The target is a DUF1488 domain-containing protein.

Target sequence: MDVATLYEAARNAGLLTAVTVAGTTVQCAFRAPDETVLDGFALSRDYQIDYPASWLTLAVGDTVEVAGNTFQVRDVRAIGDGTERRASLTQL

Starting nanobody, numbered sequentially rather than by an antibody scheme: QVQLVESGGGLVQPGGSLRLSCAASGFTFRKYTMNWVRQPPGKGLEWVSAINGDGSTTYYADSVEGRFTIIRDNDKKMVYLQMTSLKTEDTAVYYCARVDAFTLIRLLRGQPPEGQGTQVTVSS

Computed backbone of the complex, before any changes:
């Protein structure tokens, strides 16, 4: 199962959050700092979005809007097998 | 201790109906979106349906929309899946799960579900 299919399931389940960059909106997995995820092992120190590389391309310094707030991309890294991205965000 | 116990599976003919139940304990049930996922024989998990915490919004995979209904009872801490017009491709072990976006993605990647599941077999 490819990563886009996994994220489509999460979108269809109502679990993703709209992220707007350069006027384009993409559904991503979003969490705020220190938000506890259900796996219980990781606490985020930054705002974070996870998404398929095929849905969105972000670079350090890009501005995104999420949940009515504006953020700047601080870091983007490949996770898993490289088809998924994790971006760290700083609120502006 | 979190527990999710699925039940109500069985053998049913194509076109038949079945209602699955999930009893939840060990967490504040009404705070969580609840999901059904299923595992067909020899395949990975696939997402089936979700219901938000207060039950006001329901979601369905395209393959089951119009045939399955997800219901929750927050007083009894139960989730149900009412299945109708069953097809042979609906044959699977069905699991209920509480997940957010991050944990659903890992579950669909093959992390074990929390419950034991309930077997649904649709066969002539």
């Amino acid at each position: 199962m490819d990563v886009a299919t996994l994220y489509e399931a999460a979108r269809n389940a109502g679990l993703l959050t709209a992220v707007t960059v350069a006027g384009t909106t993409v559904q991503c997995a979003f969490r705020a700092p220190d938000e506890t995820v259900l796996d219980g092992f990781a606490l985020s120190r930054d705002y974070q979005i996870d998404y398929p590389a095929s849905w969105l391309t972000l670079a350090v310094g890009d501005t995104v809007e999420v949940a009515g707030n504006t953020f700047q991309v601080r870091d983007v890294r490949a996770i898993g097998d490289g088809t998924e991205r994790r971006a760290s965000l700083t609120q502006l | 201790q979190v527990q999710l116990v699925e039940s109500g599976g069985g053998l049913v003919q194509p076109g038949g109906s079945l209602r699955l139940s999930c009893a939840a304990s060990g967490f504040t049930f009404r705070k969580y979106t609840m999901n059904w996922v299923r595992q067909p024989p020899g395949k990975g998990l696939e997402w089936v349906s979700a219901i938000n915490g207060d039950g006001s919004t329901t979601y369905y995979a395209d393959s089951v929309e119009g045939r399955f209904t997800i219901i929750r009872d927050n007083d009894k801490k139960m989730v149900y899946l009412q299945m109708t017009s069953l097809k042979t491709e609906d044959t699977a072990v069905y699991y209920c799960a509480r997940v957010d976006a991050f944990t659903l993605i890992r579950l669909l990647r093959g992390q074990p579900p929390e419950g034991q599941g309930t077997q649904v077999t649709v066969s002539s």

All structures and binding changes described here were computed from predicted interfaces, not measured.

## Candidate 1: I105F

The binder's I105 lay against L6, Y7 and A10 on a target helix. Compared with the starting template, I105F was predicted to reduce affinity. The ring kept those partners, and contacts appeared between binder V99 and target L15, binder L104 and target A9, and binder L108 and target M1. More contact did not help, perhaps because a rigid ring fitted the helix less well.

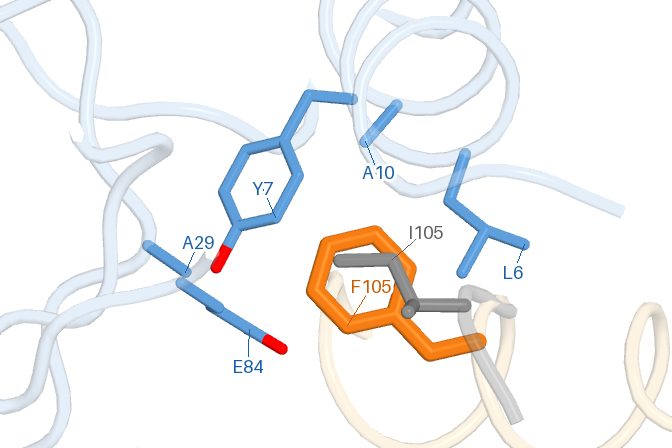
I105F, with the old side chain in gray, the new one in orange, and target L6, Y7, A10, A29 and E84 in blue. Each close-up shows one of several predicted models, with close polar atoms joined by dashes; a bond that most other predictions lack is treated as absent in the text.

## Candidate 2: F102V/T103V

Binder F102 covered A29, F30, R31 and D50 on the target's strands, while T103 had no consistent partner. F102V/T103V was modelled as probably a worse binder. V102 reached only R31, and V103 met target L38, D39 and F41. Binder R98 gained a backbone hydrogen bond to target V37 and contact with L38, and binder D100 formed a salt bridge with R31. Losing the ring may have outweighed these gains, though the edits were not separated.

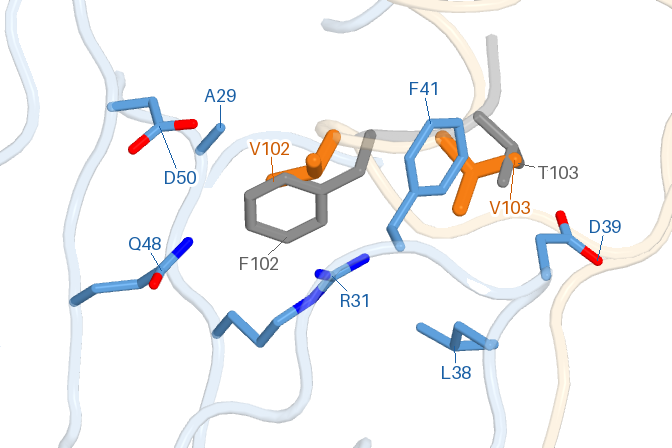
F102V/T103V with target A29, R31, L38, D39, F41, Q48 and D50.

## Candidate 3: F102H

F102H put a smaller, polar ring where phenylalanine had touched target A29, F30, R31 and D50. Put simply, the binder was expected to stick far less tightly. Histidine hydrogen-bonded to R31 and D50 and kept A29, but lost F30. The new bonds probably could not repay the cost of shedding water and giving up nonpolar contact.

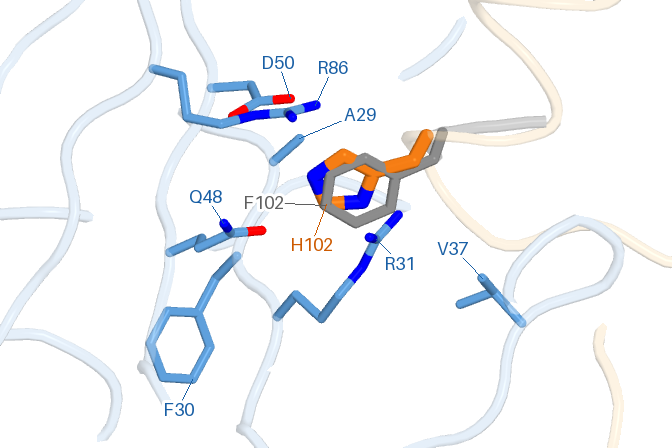
F102H among target residues including A29, F30, R31 and D50.

## Candidate 4: I105W

I105W replaced the binder isoleucine facing target L6, Y7 and A10. In the model, it appeared to leave the nanobody much worse at binding. The complex could not be placed reliably, so its contacts were unknown. Together with I105F, this suggested that the helix surface tolerated rings less well as they grew.

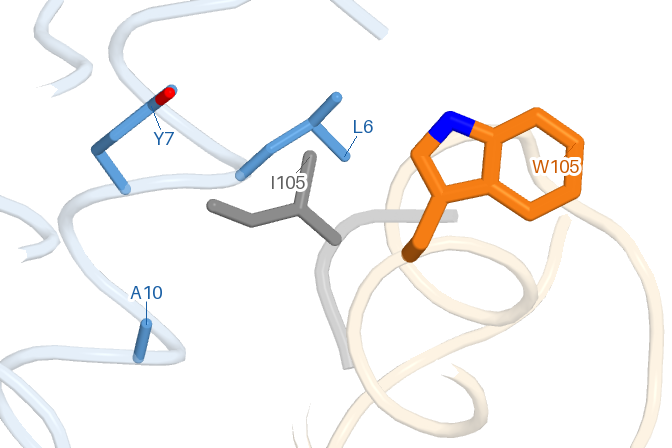
I105W laid onto the template's pose, beside target L6, Y7 and A10.

## Candidate 5: A101V/R109E

Binder A101 sat against target L15 and A29, while binder R109 touched L6 and formed a salt bridge with E84. The predicted verdict on A101V/R109E was greatly worsened binding, and no dependable arrangement emerged. Valine may have crowded a tight site, or glutamate may have repelled E84, and the pair could not distinguish these explanations.

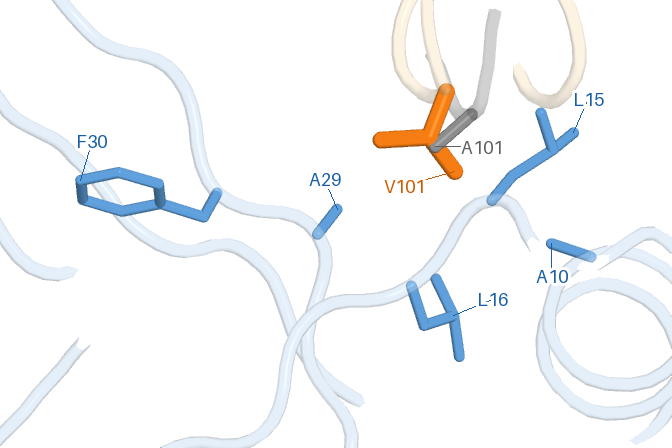
A101V with target A10, L15, L16, A29 and F30.

## Candidate 6: D100N

D100N removed the charge from a binder residue that only grazed target L15. The model estimated that it boosted binding, and this candidate became the template. Asparagine made the same marginal contact, so the contacts did not explain the gain. A neutral amide may simply have been easier to accommodate beside a nonpolar surface.

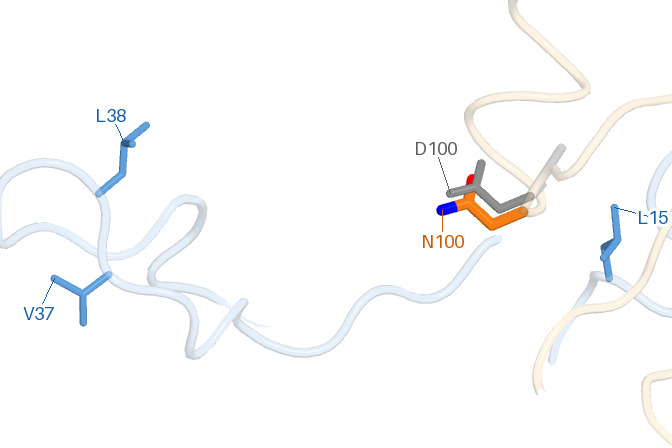
D100N with target L15, V37 and L38.

## Candidate 7: N35S/A101G

Binder N35 just brushed target A13, and binder A101 rested on L15 and A29. Compared with the template, N35S/A101G was predicted to enhance affinity, and both edits were carried forward. S35 had no lasting target contact, G101 lightly touched A10, L15, L16 and A29, and binder V99 came against L15. Smaller residues may have let the binding loop settle differently, but this comparison could credit neither edit alone.

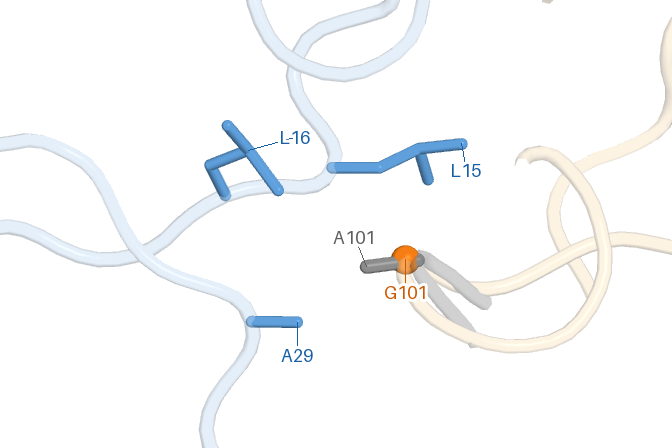
A101G with target L15, L16 and A29.

## Candidate 8: S35N

S35N restored asparagine where the binder's serine had made no regular target contact, leaving G101 in place. The model marked it as probably a much worse binder and found no trustworthy binding mode. Serine therefore mattered in this background, possibly because a small residue at this position supported the shape of the binding loop.

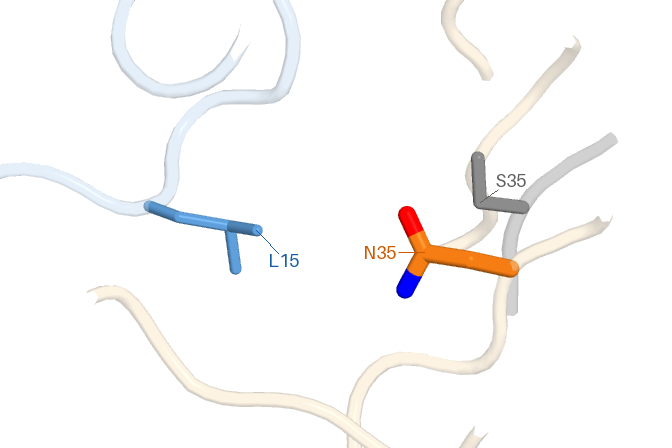
S35N with target L15.

## Candidate 9: T33Q/F102H

Binder T33 leaned on target L15, and binder F102 spanned A29, F30, R31 and D50. In short, T33Q/F102H made the binder stick far less tightly in the prediction. Q33 kept L15 and hydrogen-bonded to the backbone of target A13, while H102 bonded to D50 but again lost F30. Since F102H alone had fared similarly, it was the likelier cause, and the effect of T33Q remained unknown.

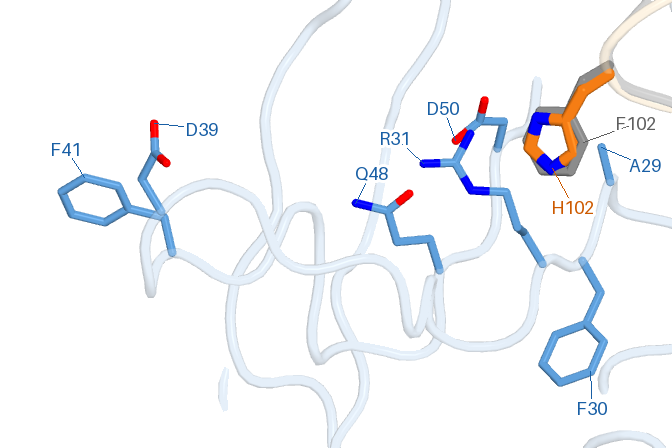
F102H with target A29, F30, R31, D39, F41, Q48 and D50.

## Candidate 10: S35N/Q111G

S35N/Q111G changed two binder residues that had no persistent contact with the target. In the model, the pair appeared to leave the nanobody far worse at binding, with its placement uncertain. S35N alone had done the same, so there was no sign that Q111G compensated and little to learn about its own effect.

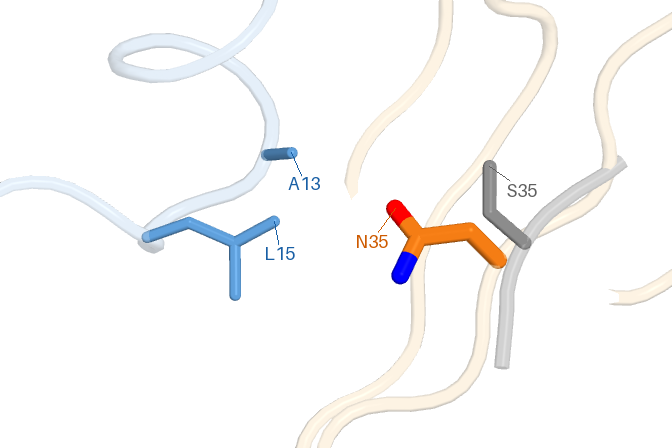
S35N with target A13 and L15.

## Candidate 11: G101A

G101A returned a methyl group to the binder where glycine had skimmed target A10, L15, L16 and A29. The computed verdict was improved binding, making this the new template. Alanine again nestled against L15 and A29, probably filling a small gap and perhaps steadying the loop. This design differed from candidate 6 only by N35S, which identified serine as the useful half of candidate 7.

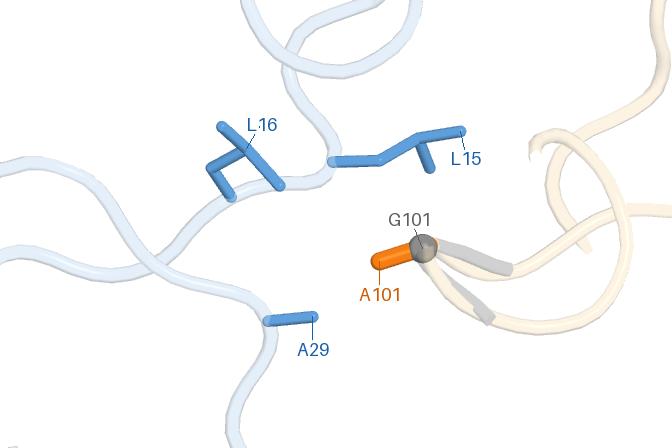
G101A with target L15, L16 and A29.

## Candidate 12: L108F

In this template, binder L108 made only glancing contact with target L6 and A9. L108F was predicted to reduce affinity sharply. Phenylalanine pressed against L6, but binder I105 lost its contact with target A10. The ring may have propped the loop away from the helix, gaining contact at the edge at the expense of a more central one.

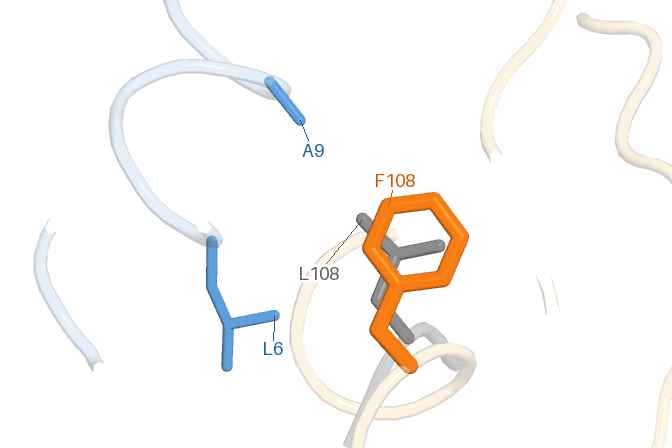
L108F with target L6 and A9.

## Candidate 13: Y32G

Y32G removed a binder ring that had no stable partner on the target. It was modelled as probably a neutral change, and the template kept tyrosine. Glycine made no consistent contact either, suggesting that this side chain contributed little to the interface.

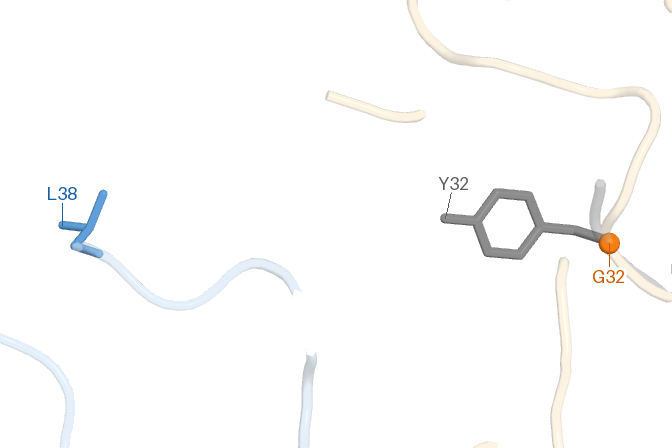
Y32G with target L38.

## Candidate 14: A101L

A101L lengthened the binder side chain that met target L15 and A29. Simply put, the nanobody was predicted to hold on much less tightly. No reliable complex was obtained. Leucine suits nonpolar neighbours chemically, so its size was the more plausible problem.

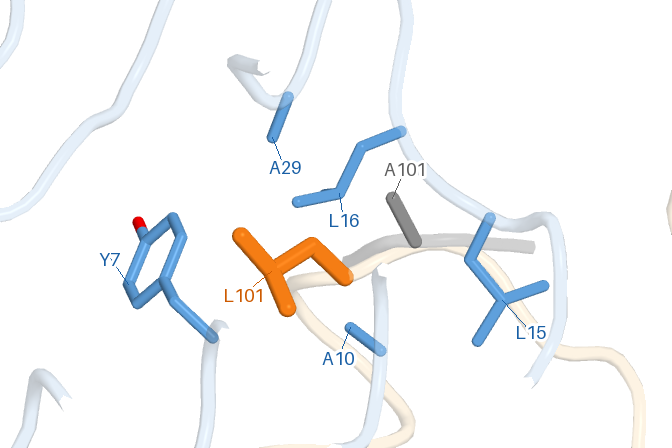
A101L with target Y7, A10, L15, L16 and A29.

## Candidate 15: A101W

A101W placed an indole where the binder's methyl group had touched target L15 and A29. In the model, it appeared to leave the binder far poorer at engaging the target. Its position could not be resolved with confidence, again consistent with a site too shallow for a large residue.

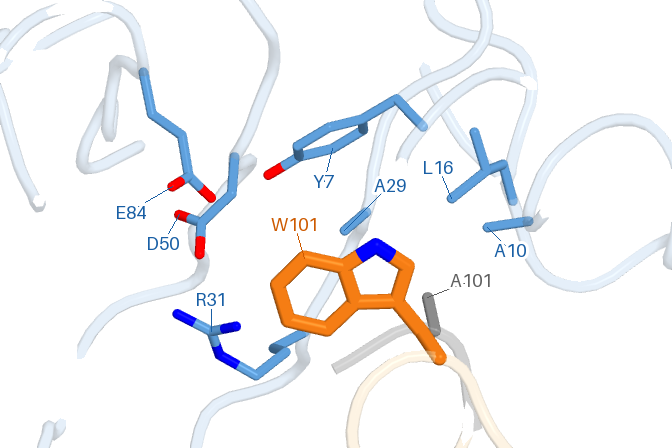
A101W with target Y7, A10, L16, A29, R31, D50 and E84.

## Candidate 16: R98V/A101Y

Binder R98 had no regular target partner, while A101 contacted target L15 and A29. For R98V/A101Y, the predicted verdict was much weaker binding. Y101 kept both contacts and hydrogen-bonded to target R31, and binder V98 and F27 reached target L38. However, binder F102 lost A29, F30 and R31. Tyrosine probably displaced its neighbour from the strands, although a contribution from R98V could not be excluded.

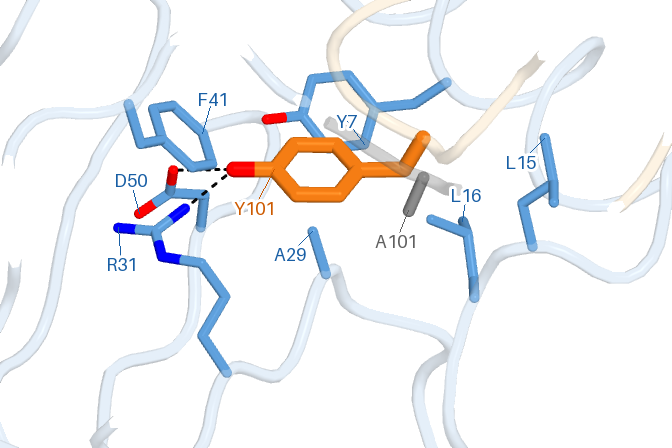
A101Y with target Y7, L15, L16, A29, R31, F41 and D50.

## Candidate 17: Y59N

Binder Y59 lay across target N12, A13 and G14, where the helix runs into a loop. The model estimated that Y59N left binding about unchanged, and the template stayed as it was. Asparagine retained only A13, so the ring's contacts with N12 and G14 apparently added little.

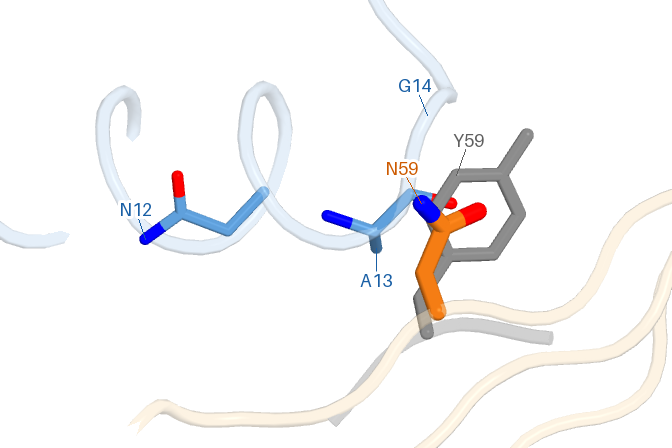
Y59N with target N12, A13 and G14.

## The best design and what this target favored

Candidate 11, carrying N35S/D100N relative to the start, ranked highest. It had a confidently modelled interface and was predicted to bind far better than the starting nanobody.

Final sequence: QVQLVESGGGLVQPGGSLRLSCAASGFTFRKYTMSWVRQPPGKGLEWVSAINGDGSTTYYADSVEGRFTIIRDNDKKMVYLQMTSLKTEDTAVYYCARVNAFTLIRLLRGQPPEGQGTQVTVSS

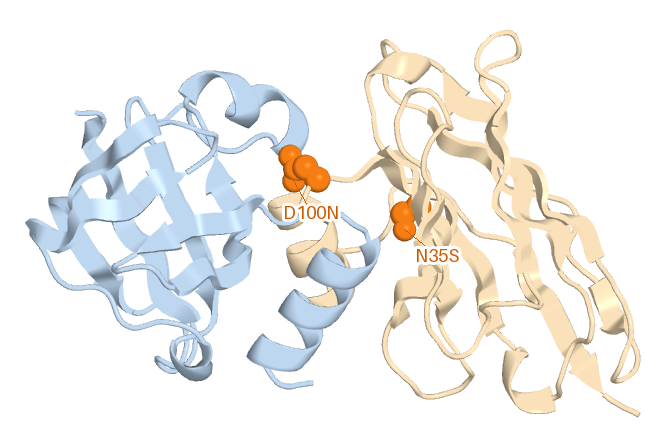
The final complex, with the target in pale blue, the binder in pale orange, and the side chains changed by N35S/D100N as orange spheres.

The predictions favored a closely fitted, mostly nonpolar binder loop. Alanine was best at 101, against target L15 and A29, and phenylalanine at 102, across A29, F30, R31 and D50. Aliphatic L104 and I105 covered the target helix and nearby L15. Around them, binder T33 and V99 also met L15, W47 and A50 met A13, and R106 and R109 formed salt bridges with target D39 and E84, respectively. Neither L104 nor these surrounding residues were edited alone, so their individual worth remained uncertain.

Serine at binder position 35 and neutral asparagine at 100 were preferred despite making little direct contact, while positions 32 and 59 tolerated the smaller residues tried. The predictions disfavored extra bulk at 101, aromatic rings at 105 or 108, and a smaller, polar ring at 102. New hydrogen bonds and outlying contacts never made up for a disturbed fit at position 102.